Designing a nanobody against an acyl-CoA thioesterase

Let's begin with an arginine. It sits on a strand of our target, the acyl-CoA thioesterase of a Xanthomonadales bacterium, placing a positive charge between a small polar loop and a patch of valines and leucine.

Here is the target: MIAPVLRRSVIDTAERAGPIHPRQTGRRWDNGQPHCTTRDPMSEGTLLIEHEVEVRWRDLDAYNHVNNASFLTFLEEARVRWFGTLPGPWRGPDGEPVLARIETSFKRSIGHPSTVVVRLHAVRAGNTSLVLGHRIEDRRSGEVCADGLTVLVWVSPEDGRPVPLPAMVRRAVAGESMA

And here is the starting nanobody: QVQLVESGGGLVQAGGSLRLSCAASGRTFDDYAMGWFRQAPGKEREIVGAIDDVLGRTYYADSVRGRVTISRDYAQNTVYLQMNSLKPEDTAVYYCAAISYLNLRNIRRPSAYDYWGQGTQVTVSS

Structure prediction before any mutation:
């Protein structure tokens, strides 16, 4: 896919999330494309949601760019939106998701006015955990502004211990339709 | 219930090499990161290194950096600790342990690990 127009932007070098978590440098996807030397592990697996976010004036920092913390808010909204698309309860007395880890690379700054597209993919599903690949793109230019991984763990509300993923979550990440 | 069983310990001469194995039950690597710890006589249990199973990243204690390698085999559900250039001070009981993704910031702390193997003895003669 060729972007129709490239824009140059000032890259915000503000802090990264998750300072005590190790970084992942490996690649987990193969797109099969002719120009194929670049892979994006965050786009492997089942696409769960594409969610558009209009950047608000409130999202900006003192340099007129989207604050890096606001990127995490965009990601959270996309997750909540995805949960809302599920055909049944994704949390309850038997389990609820908690955010265990989030790693994000900030690749391009985002200005105002603009709209970004947040994409979430199911990269790996364990018995009790779900790894999402996330990507935030500028809608107009198609450029990737941020990408990374989000790790969710379903836990018991009673004692905080990990519990199995709900069935509807497991089906959604496997790409199955629910009846 | 996670079960972990270490093997591969033994007696080795200083400068030698040894590979420890930890067989894990079920789909442990899907939900847990894995750590290797050691406890020398009269000392506290200390981290040797760990592998984060989301992206396969590894961490090593400074005392062993450059001399050990942690790896895993998903098909065999086994994690390995390759130790090279062994010194007498590496003599200890070595333990494999599993830690939840919820506790990764405490990956160096034994108290953060939910499951432990019974340990395997490594003795390095001078």
């Amino acid at each position: 896919m060729i972007a129709p127009v490239l824009r140059r932007s000032v890259i915000d070098t503000a802090e990264r999330a998750g300072p005590i978590h190790p970084r992942q440098t490996g690649r987990r996807w193969d797109n099969g494309q002719p120009h194929c030397t670049t892979r994006d592990p965050m786009s492997e697996g089942t696409l769960l949601i594409e969610h558009e976010v209009e950047v608000r004036w409130r999202d900006l920092d003192a340099y007129n760019h989207v604050n890096n913390a606001s990127f995490l808010t965009f990601l959270e909204e996309a997750r909540v939106r995805w949960f809302g698309t599920l055909p049944g309860p994704w949390r309850g007395p038997d389990g609820e998701p908690v955010l265990a880890r989030i790693e994000t690379s900030f690749k391009r700054s985002i200005g105002h006015p603009s709209t970004v597209v947040v994409r979430l993919h199911a990269v790996r599903a364990g018995n009790t955990s779900l790894v999402l690949g996330h990507r935030i793109e500028d809608r107009r230019s198609g450029e990737v502004c941020a990408d990374g991984l989000t790790v969710l763990v379903w836990v018991s509300p009673e004692d905080g211990r990990p519990v199995p993923l709900p069935a509807m979550v497991r089906r959604a990440v496997a790409g199955e339709s629910m009846a | 219930q996670v079960q972990l069983v270490e093997s591969g310990g033994g007696l080795v001469q200083a400068g030698g090499s040894l590979r420890l194995s930890c067989a894990a039950s079920g789909r442990t690597f899907d939900d847990y990161a894995m750590g290797w710890f050691r406890q020398a006589p009269g000392k506290e249990r200390e981290i040797v290194g760990a592998i984060d199973d989301v992206l396969g990243r590894t961490y090593y204690a400074d005392s062993v950096r450059g001399r050990v390698t942690i790896s895993r085999d998903y098909a065999q559900n086994t994690v390995y600790l390759q130790m090279n250039s062994l010194k007498p001070e590496d003599t200890a009981v070595y333990y494999c342990a599993a830690i939840s993704y919820l506790n990764l910031r405490n990956i160096r702390r034994p108290s953060a690990y939910d499951y432990w193997g019974q340990g395997t003895q490594v003795t390095v003669s001078s």

That arginine is target R124, numbering sequentially along each chain rather than by an antibody scheme. Every structure and outcome here is a computed prediction, untested by experiment. Each variant is made from the best design so far, which we'll call the reference.

We start with R27I+F29L+L55Y. Binder R27 has no steady contact, F29 grazes target R124, and L55, in CDR2, rests against target L149. Introducing these changes raises the predicted affinity, and this becomes the reference. In a shifted pose, Y55 spreads over target R101, E103, L149 and V151 and hydrogen-bonds to the backbone of L149. Neither I27 nor L29 holds a contact, so the broad ring is the likeliest contributor, though it isn't tested alone.

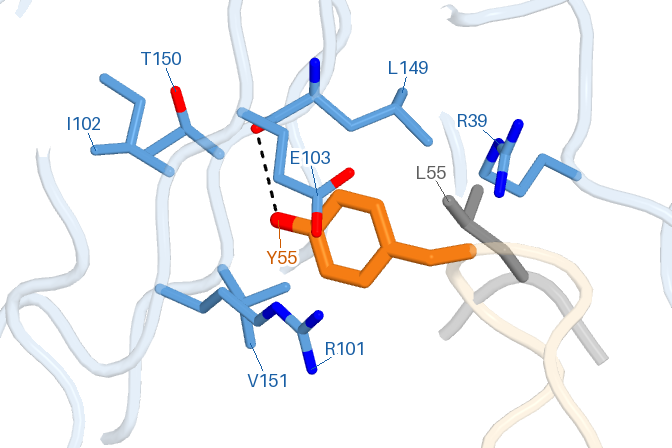
L55Y is shown near target R101, E103, L149 and V151, with the old side chain gray, the new one orange and the target blue. These views use one predicted model apiece and draw its polar contacts as dashes; the text goes by what most predictions agree on, which may be fewer bonds.

Next comes D31W+T58F. Binder D31, in CDR1, nestles against the target loop from G126 to T128, hydrogen-bonding to the backbone of N127, T128 and S129 and to the latter two side chains. Binder T58 just brushes target Q24. This variant is predicted to lose a great deal of affinity, and we leave it. No reliable pose emerges, but a bulky indole could hardly replace a carboxylate in that network.

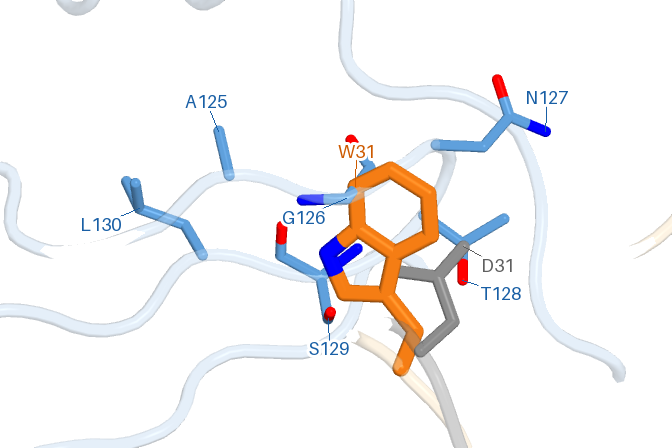
D31W is overlaid on the earlier pose, beside target G126 through S129.

Now take D53E+Y115E. Binder D53 forms a salt bridge with target R124, while Y115, in CDR3, has no regular partner. Given these changes, the variant is expected to fall short of the reference, which stays. E53 keeps the bridge, but the pose moves, and binder Y55 and Y101 lose hydrogen bonds to target L149 and R124 respectively. Perhaps the longer acid nudges its neighbours out of place.

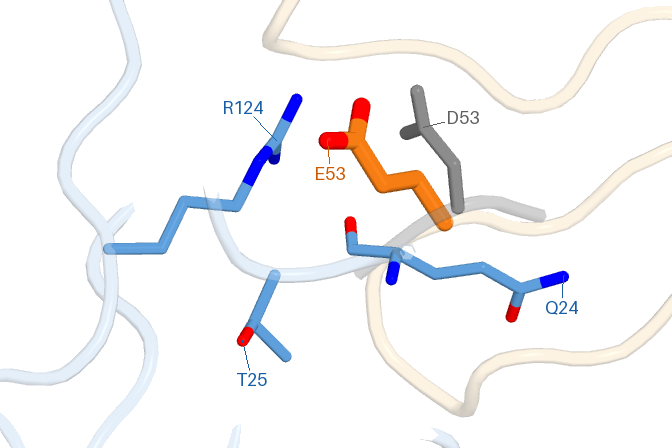
D53E is shown with target Q24, T25 and R124.

With D31T+R105W, we change the loop-binding aspartate along with a CDR3 arginine that has no lasting contact. The modelled binder now holds the target far more loosely, so neither change is kept. Its placement is uncertain. Threonine can hydrogen-bond, but it is neutral and branched, which may suit that loop poorly.

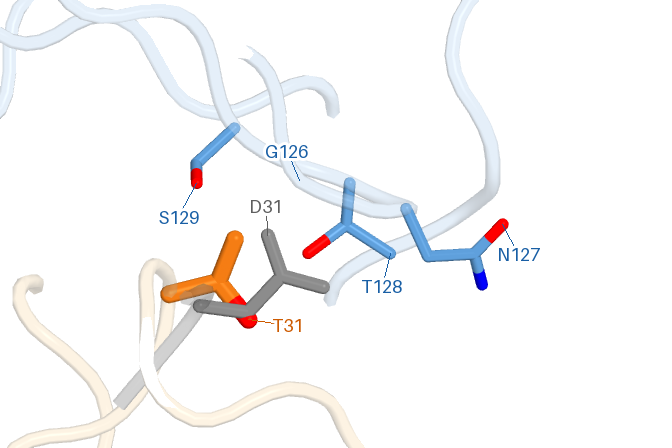
D31T is overlaid on the earlier pose, beside target G126 through S129.

Consider D31N+R57M+L102M. Besides D31 at the loop, this involves binder R57, salt-bridged to target E103 though close to the positive R101, and binder L102, lying against target V98, A100 and V153. Predicted binding is much weaker than that of the reference, which stands. With several contacts altered and no dependable pose, we can't apportion the blame.

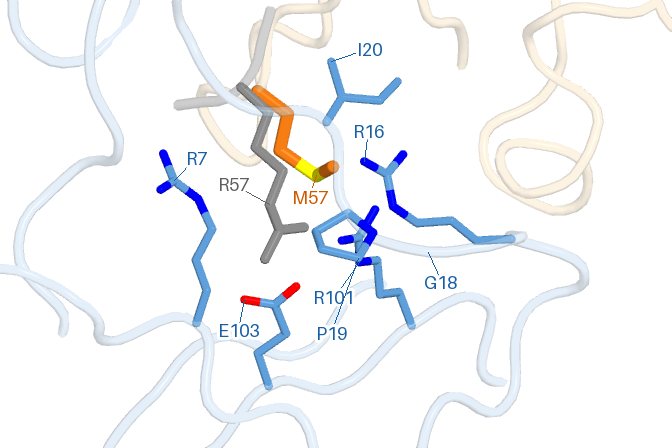
R57M is overlaid on the earlier pose, near target R101 and E103.

R57Y+Y59F+L102P changes that same salt-bridging arginine and hydrophobic leucine, plus binder Y59, which skims target I20. Introducing it sharply lowers the predicted affinity, and we set it aside. The binder finds no convincing position, even with D31 intact. Losing the bridge could matter, as could proline's constraint on the CDR3 backbone.

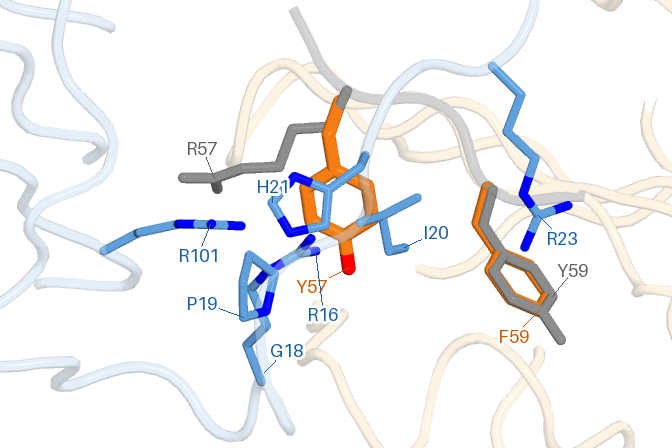
R57Y and Y59F are overlaid on the earlier pose, near target I20, R23 and R101.

In D31A+R57D+Y101V, the partners of the target loop and of target E103 change together with binder Y101, which hydrogen-bonds to target R124 and touches V151 and V153. The variant is computed to lose much of its affinity and is dropped. There is no trustworthy pose to inspect, but alanine has no polar side chain, and an acid at 57 would probably repel target E103.

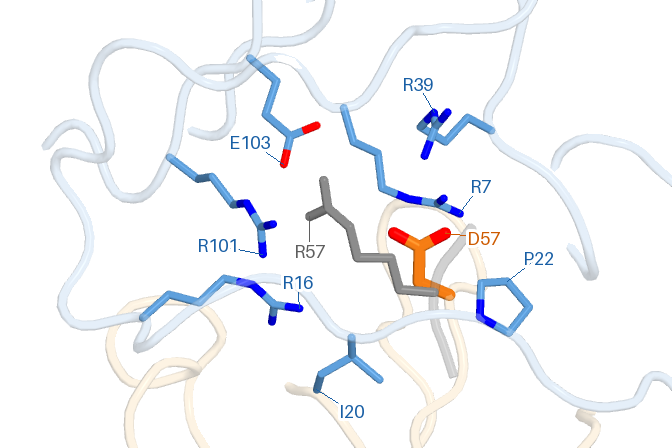
R57D is overlaid on the earlier pose, near target R101 and E103.

What about I51Y+G56K? Neither of these CDR2 residues has a steady contact with the target. Given this pair, the variant is expected to surpass the reference, and it takes over that role. K56 now lies against target R23, despite approaching the like charge of R124, while Y51 stays out of contact. As the pose adjusts, binder Y55 gains a hydrogen bond to the backbone of target R101, while binder D52 loses its salt bridge to that arginine and Y101 its bond to target R124. The added contacts may outweigh those losses, though Y51 could also act indirectly.

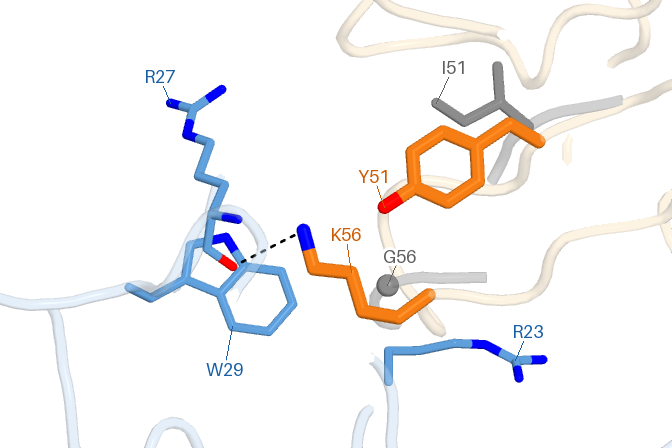
G56K and I51Y are shown with target R23, R27 and W29.

We turn to D53L+L104N+R105E. Binder D53 pairs with target R124, L104 leans on target R101, and R105 lightly touches target E15, R16 and R101. With these changes in place, the binder is predicted to bind far more loosely, and we keep the reference. L53 still touches target R124 but cannot pair with its charge, N104 only grazes target A100, and E105 has no stable partner. Binder Y55 also loses its hydrogen bonds to the target backbone as the pose shifts. Lost charge pairing and lost packing plausibly both contribute.

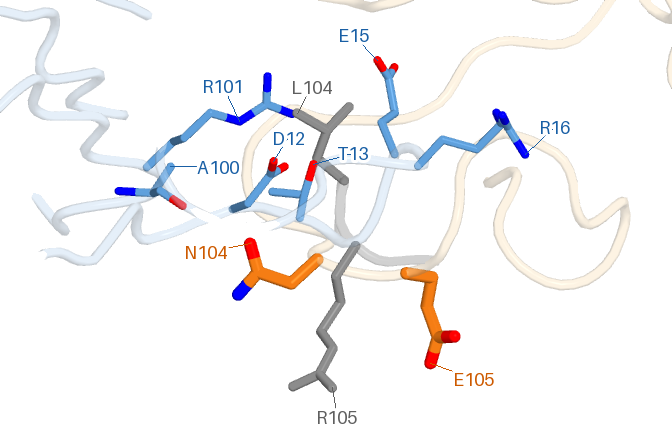
R105E and L104N are shown with target E15, R16, A100 and R101.

V54P+L104P puts prolines where binder V54 meets target V131 and binder L104 meets target R101. Computed binding is much weaker than the reference's, so both are discarded. P104 still reaches target R101, but P54 makes only glancing contacts, and binder Y55 loses its bonds to the target backbone and its contact with V151. Proline may bend CDR2 away from a close fit.

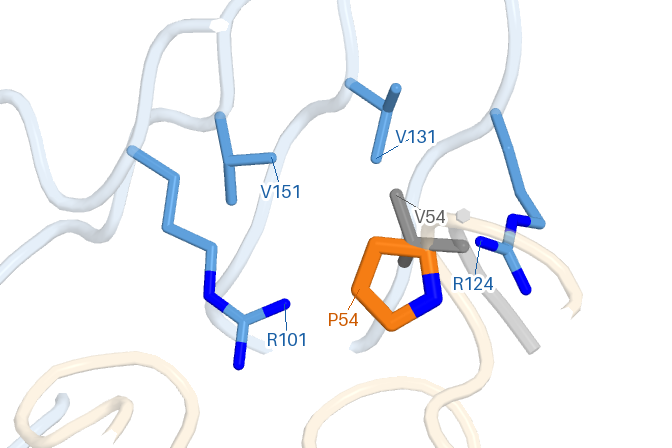
V54P is shown with target R101, R124, V131 and V151.

Now for I27R+Y55W. Binder I27 has no steady contact, while Y55 covers target R101, E103, L149 and V151 and bonds to the backbone there. Introducing these changes raises the predicted affinity, and we carry both forward. W55 gives up the tyrosine's hydrogen bonds but covers the same residues and adds target R23, through packing and a backbone hydrogen bond. The restored R27 now touches target G126 and N127, and binder V54 gains target L149 and V151. Broader packing seems to be the benefit, though either change could supply it.

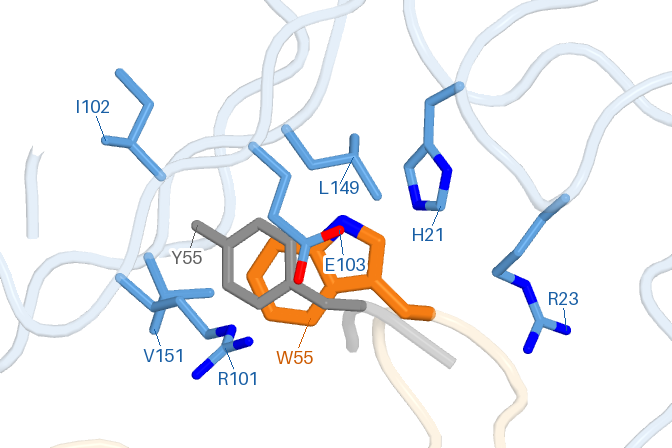
Y55W is shown with target R23, R101, E103, L149 and V151.

R57L+L102F replaces the binder's arginine at target E103 and its leucine on target V98, A100 and V153. This variant is predicted to lose affinity heavily, and the reference holds. It cannot be placed with confidence. Leucine forms no salt bridge, and phenylalanine may be too bulky for that patch, but we can't separate the two.

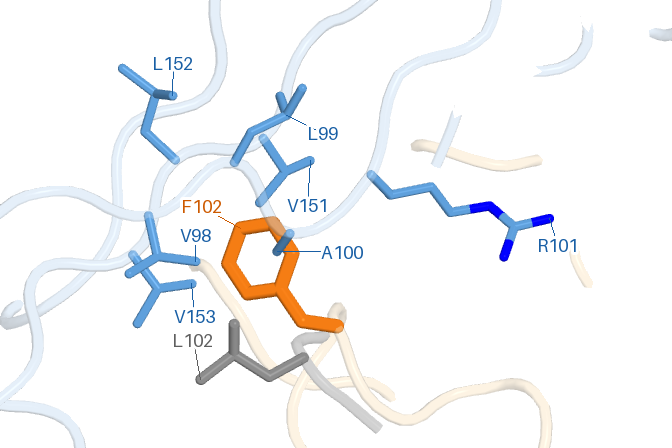
L102F is overlaid on the earlier pose, near target V98, A100 and V153.

Then there is D31N+D53Q+S100Q. Binder D31 engages the target loop, D53 pairs with target R124, and S100 has no consistent contact. Given these amides, the variant is expected to fall far short of the reference and is not retained. No clear pose results. Asparagine is nearly aspartate's shape, so the lost charge, at either acid or both, is a reasonable suspect.

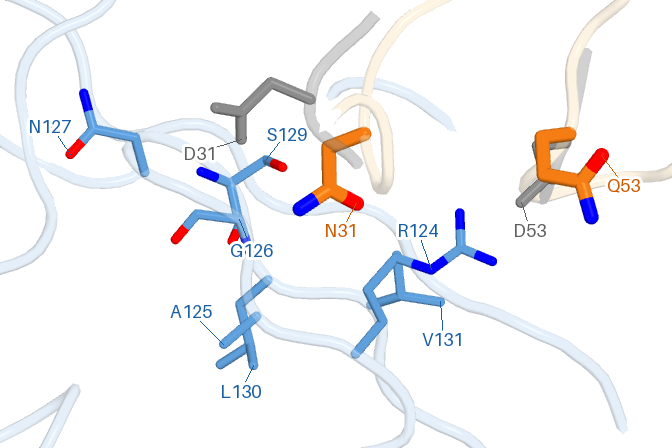
D31N and D53Q are overlaid on the earlier pose, near target R124, N127 and S129.

L102K+L104E+R105K falls entirely within CDR3, where L102 sits on target V98, A100 and V153, L104 meets target R101, and R105 has no steady partner. Once it is made, the modelled binder binds much more loosely, so we stay with the reference. The geometry is unresolved, but burying a charged lysine against nonpolar side chains would probably be costly.

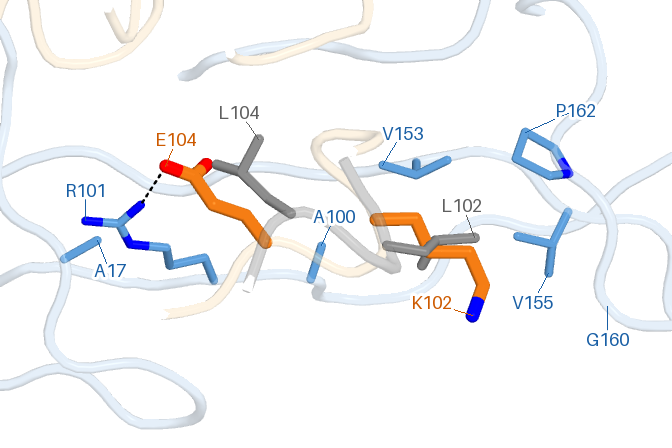
L102K and L104E are shown with target A100, R101, V153 and V155.

Look next at D30F+W55L. Binder D30 forms a salt bridge with target R124, and W55 spans target R23, R101, E103, L149 and V151. Predicted binding is far weaker than that of the reference, and neither change stays. F30 lies against target R124 and G126 and makes backbone hydrogen bonds, but the bridge is gone. L55 reaches only target R101 and E103, and in the shifted pose binder R57 loses its own bridge. Reduced coverage and reduced charge pairing are both plausible causes.

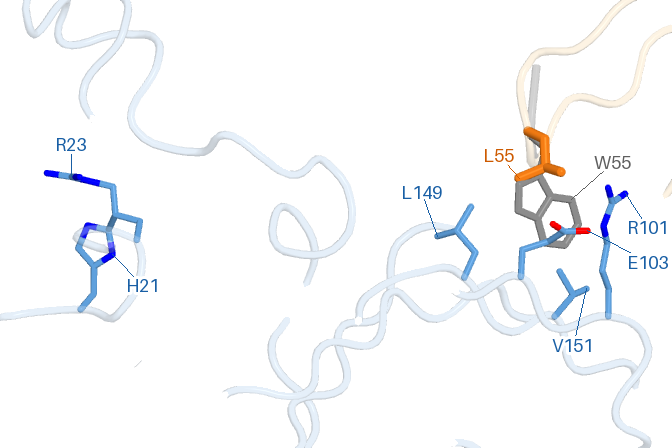
W55L is shown with target R23, R101, E103, L149 and V151.

D30S+L102A changes that same partner of target R124, along with the leucine on target V98, A100 and V153. Introducing the pair greatly lowers the predicted affinity, leaving the reference in place. S30 merely brushes target R124 and its surroundings, and A102 scarcely reaches target A100. Both side chains seem too short to do their predecessors' work, and serine lacks the charge.

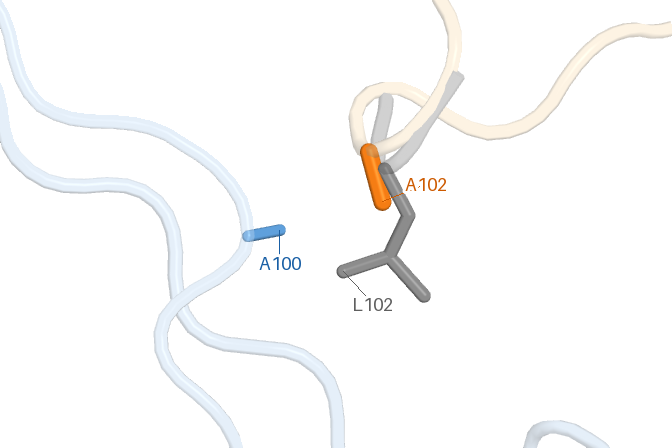
L102A is shown with target A100.

The best design overall is therefore the one reached with I27R+Y55W. It differs from the start by F29L+I51Y+L55W+G56K, has a confidently modelled interface, and is predicted to bind far better.

Here is its sequence: QVQLVESGGGLVQAGGSLRLSCAASGRTLDDYAMGWFRQAPGKEREIVGAYDDVWKRTYYADSVRGRVTISRDYAQNTVYLQMNSLKPEDTAVYYCAAISYLNLRNIRRPSAYDYWGQGTQVTVSS

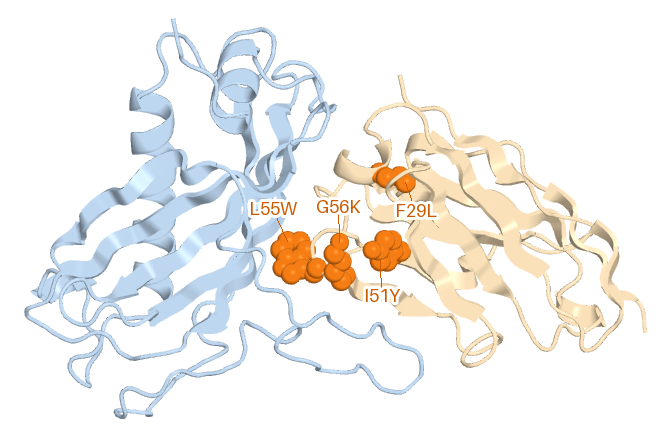
The whole final complex is shown with the target pale blue, the binder pale orange and the side chains that differ from the start as orange spheres.

So what does this target want? The predictions favor a large aromatic at binder position 55, spread across target R101, E103, L149 and V151, with valine at 54 and a long side chain such as lysine at 56 reaching target R23. They favor aspartate at 31 for the target's polar loop, aspartates at 30 and 53 for target R124, and arginine at 57 for target E103. In CDR3, they favor leucine at 102 on target V98, A100 and V153, and leucine at 104 along target R101.

Because the changes always come in groups, each of these preferences is an inference. Taken together, though, the predictions argue against neutralizing those acids, replacing binder R57, putting proline in the contacting loops, or trading binder L102 for something tiny, bulky or charged.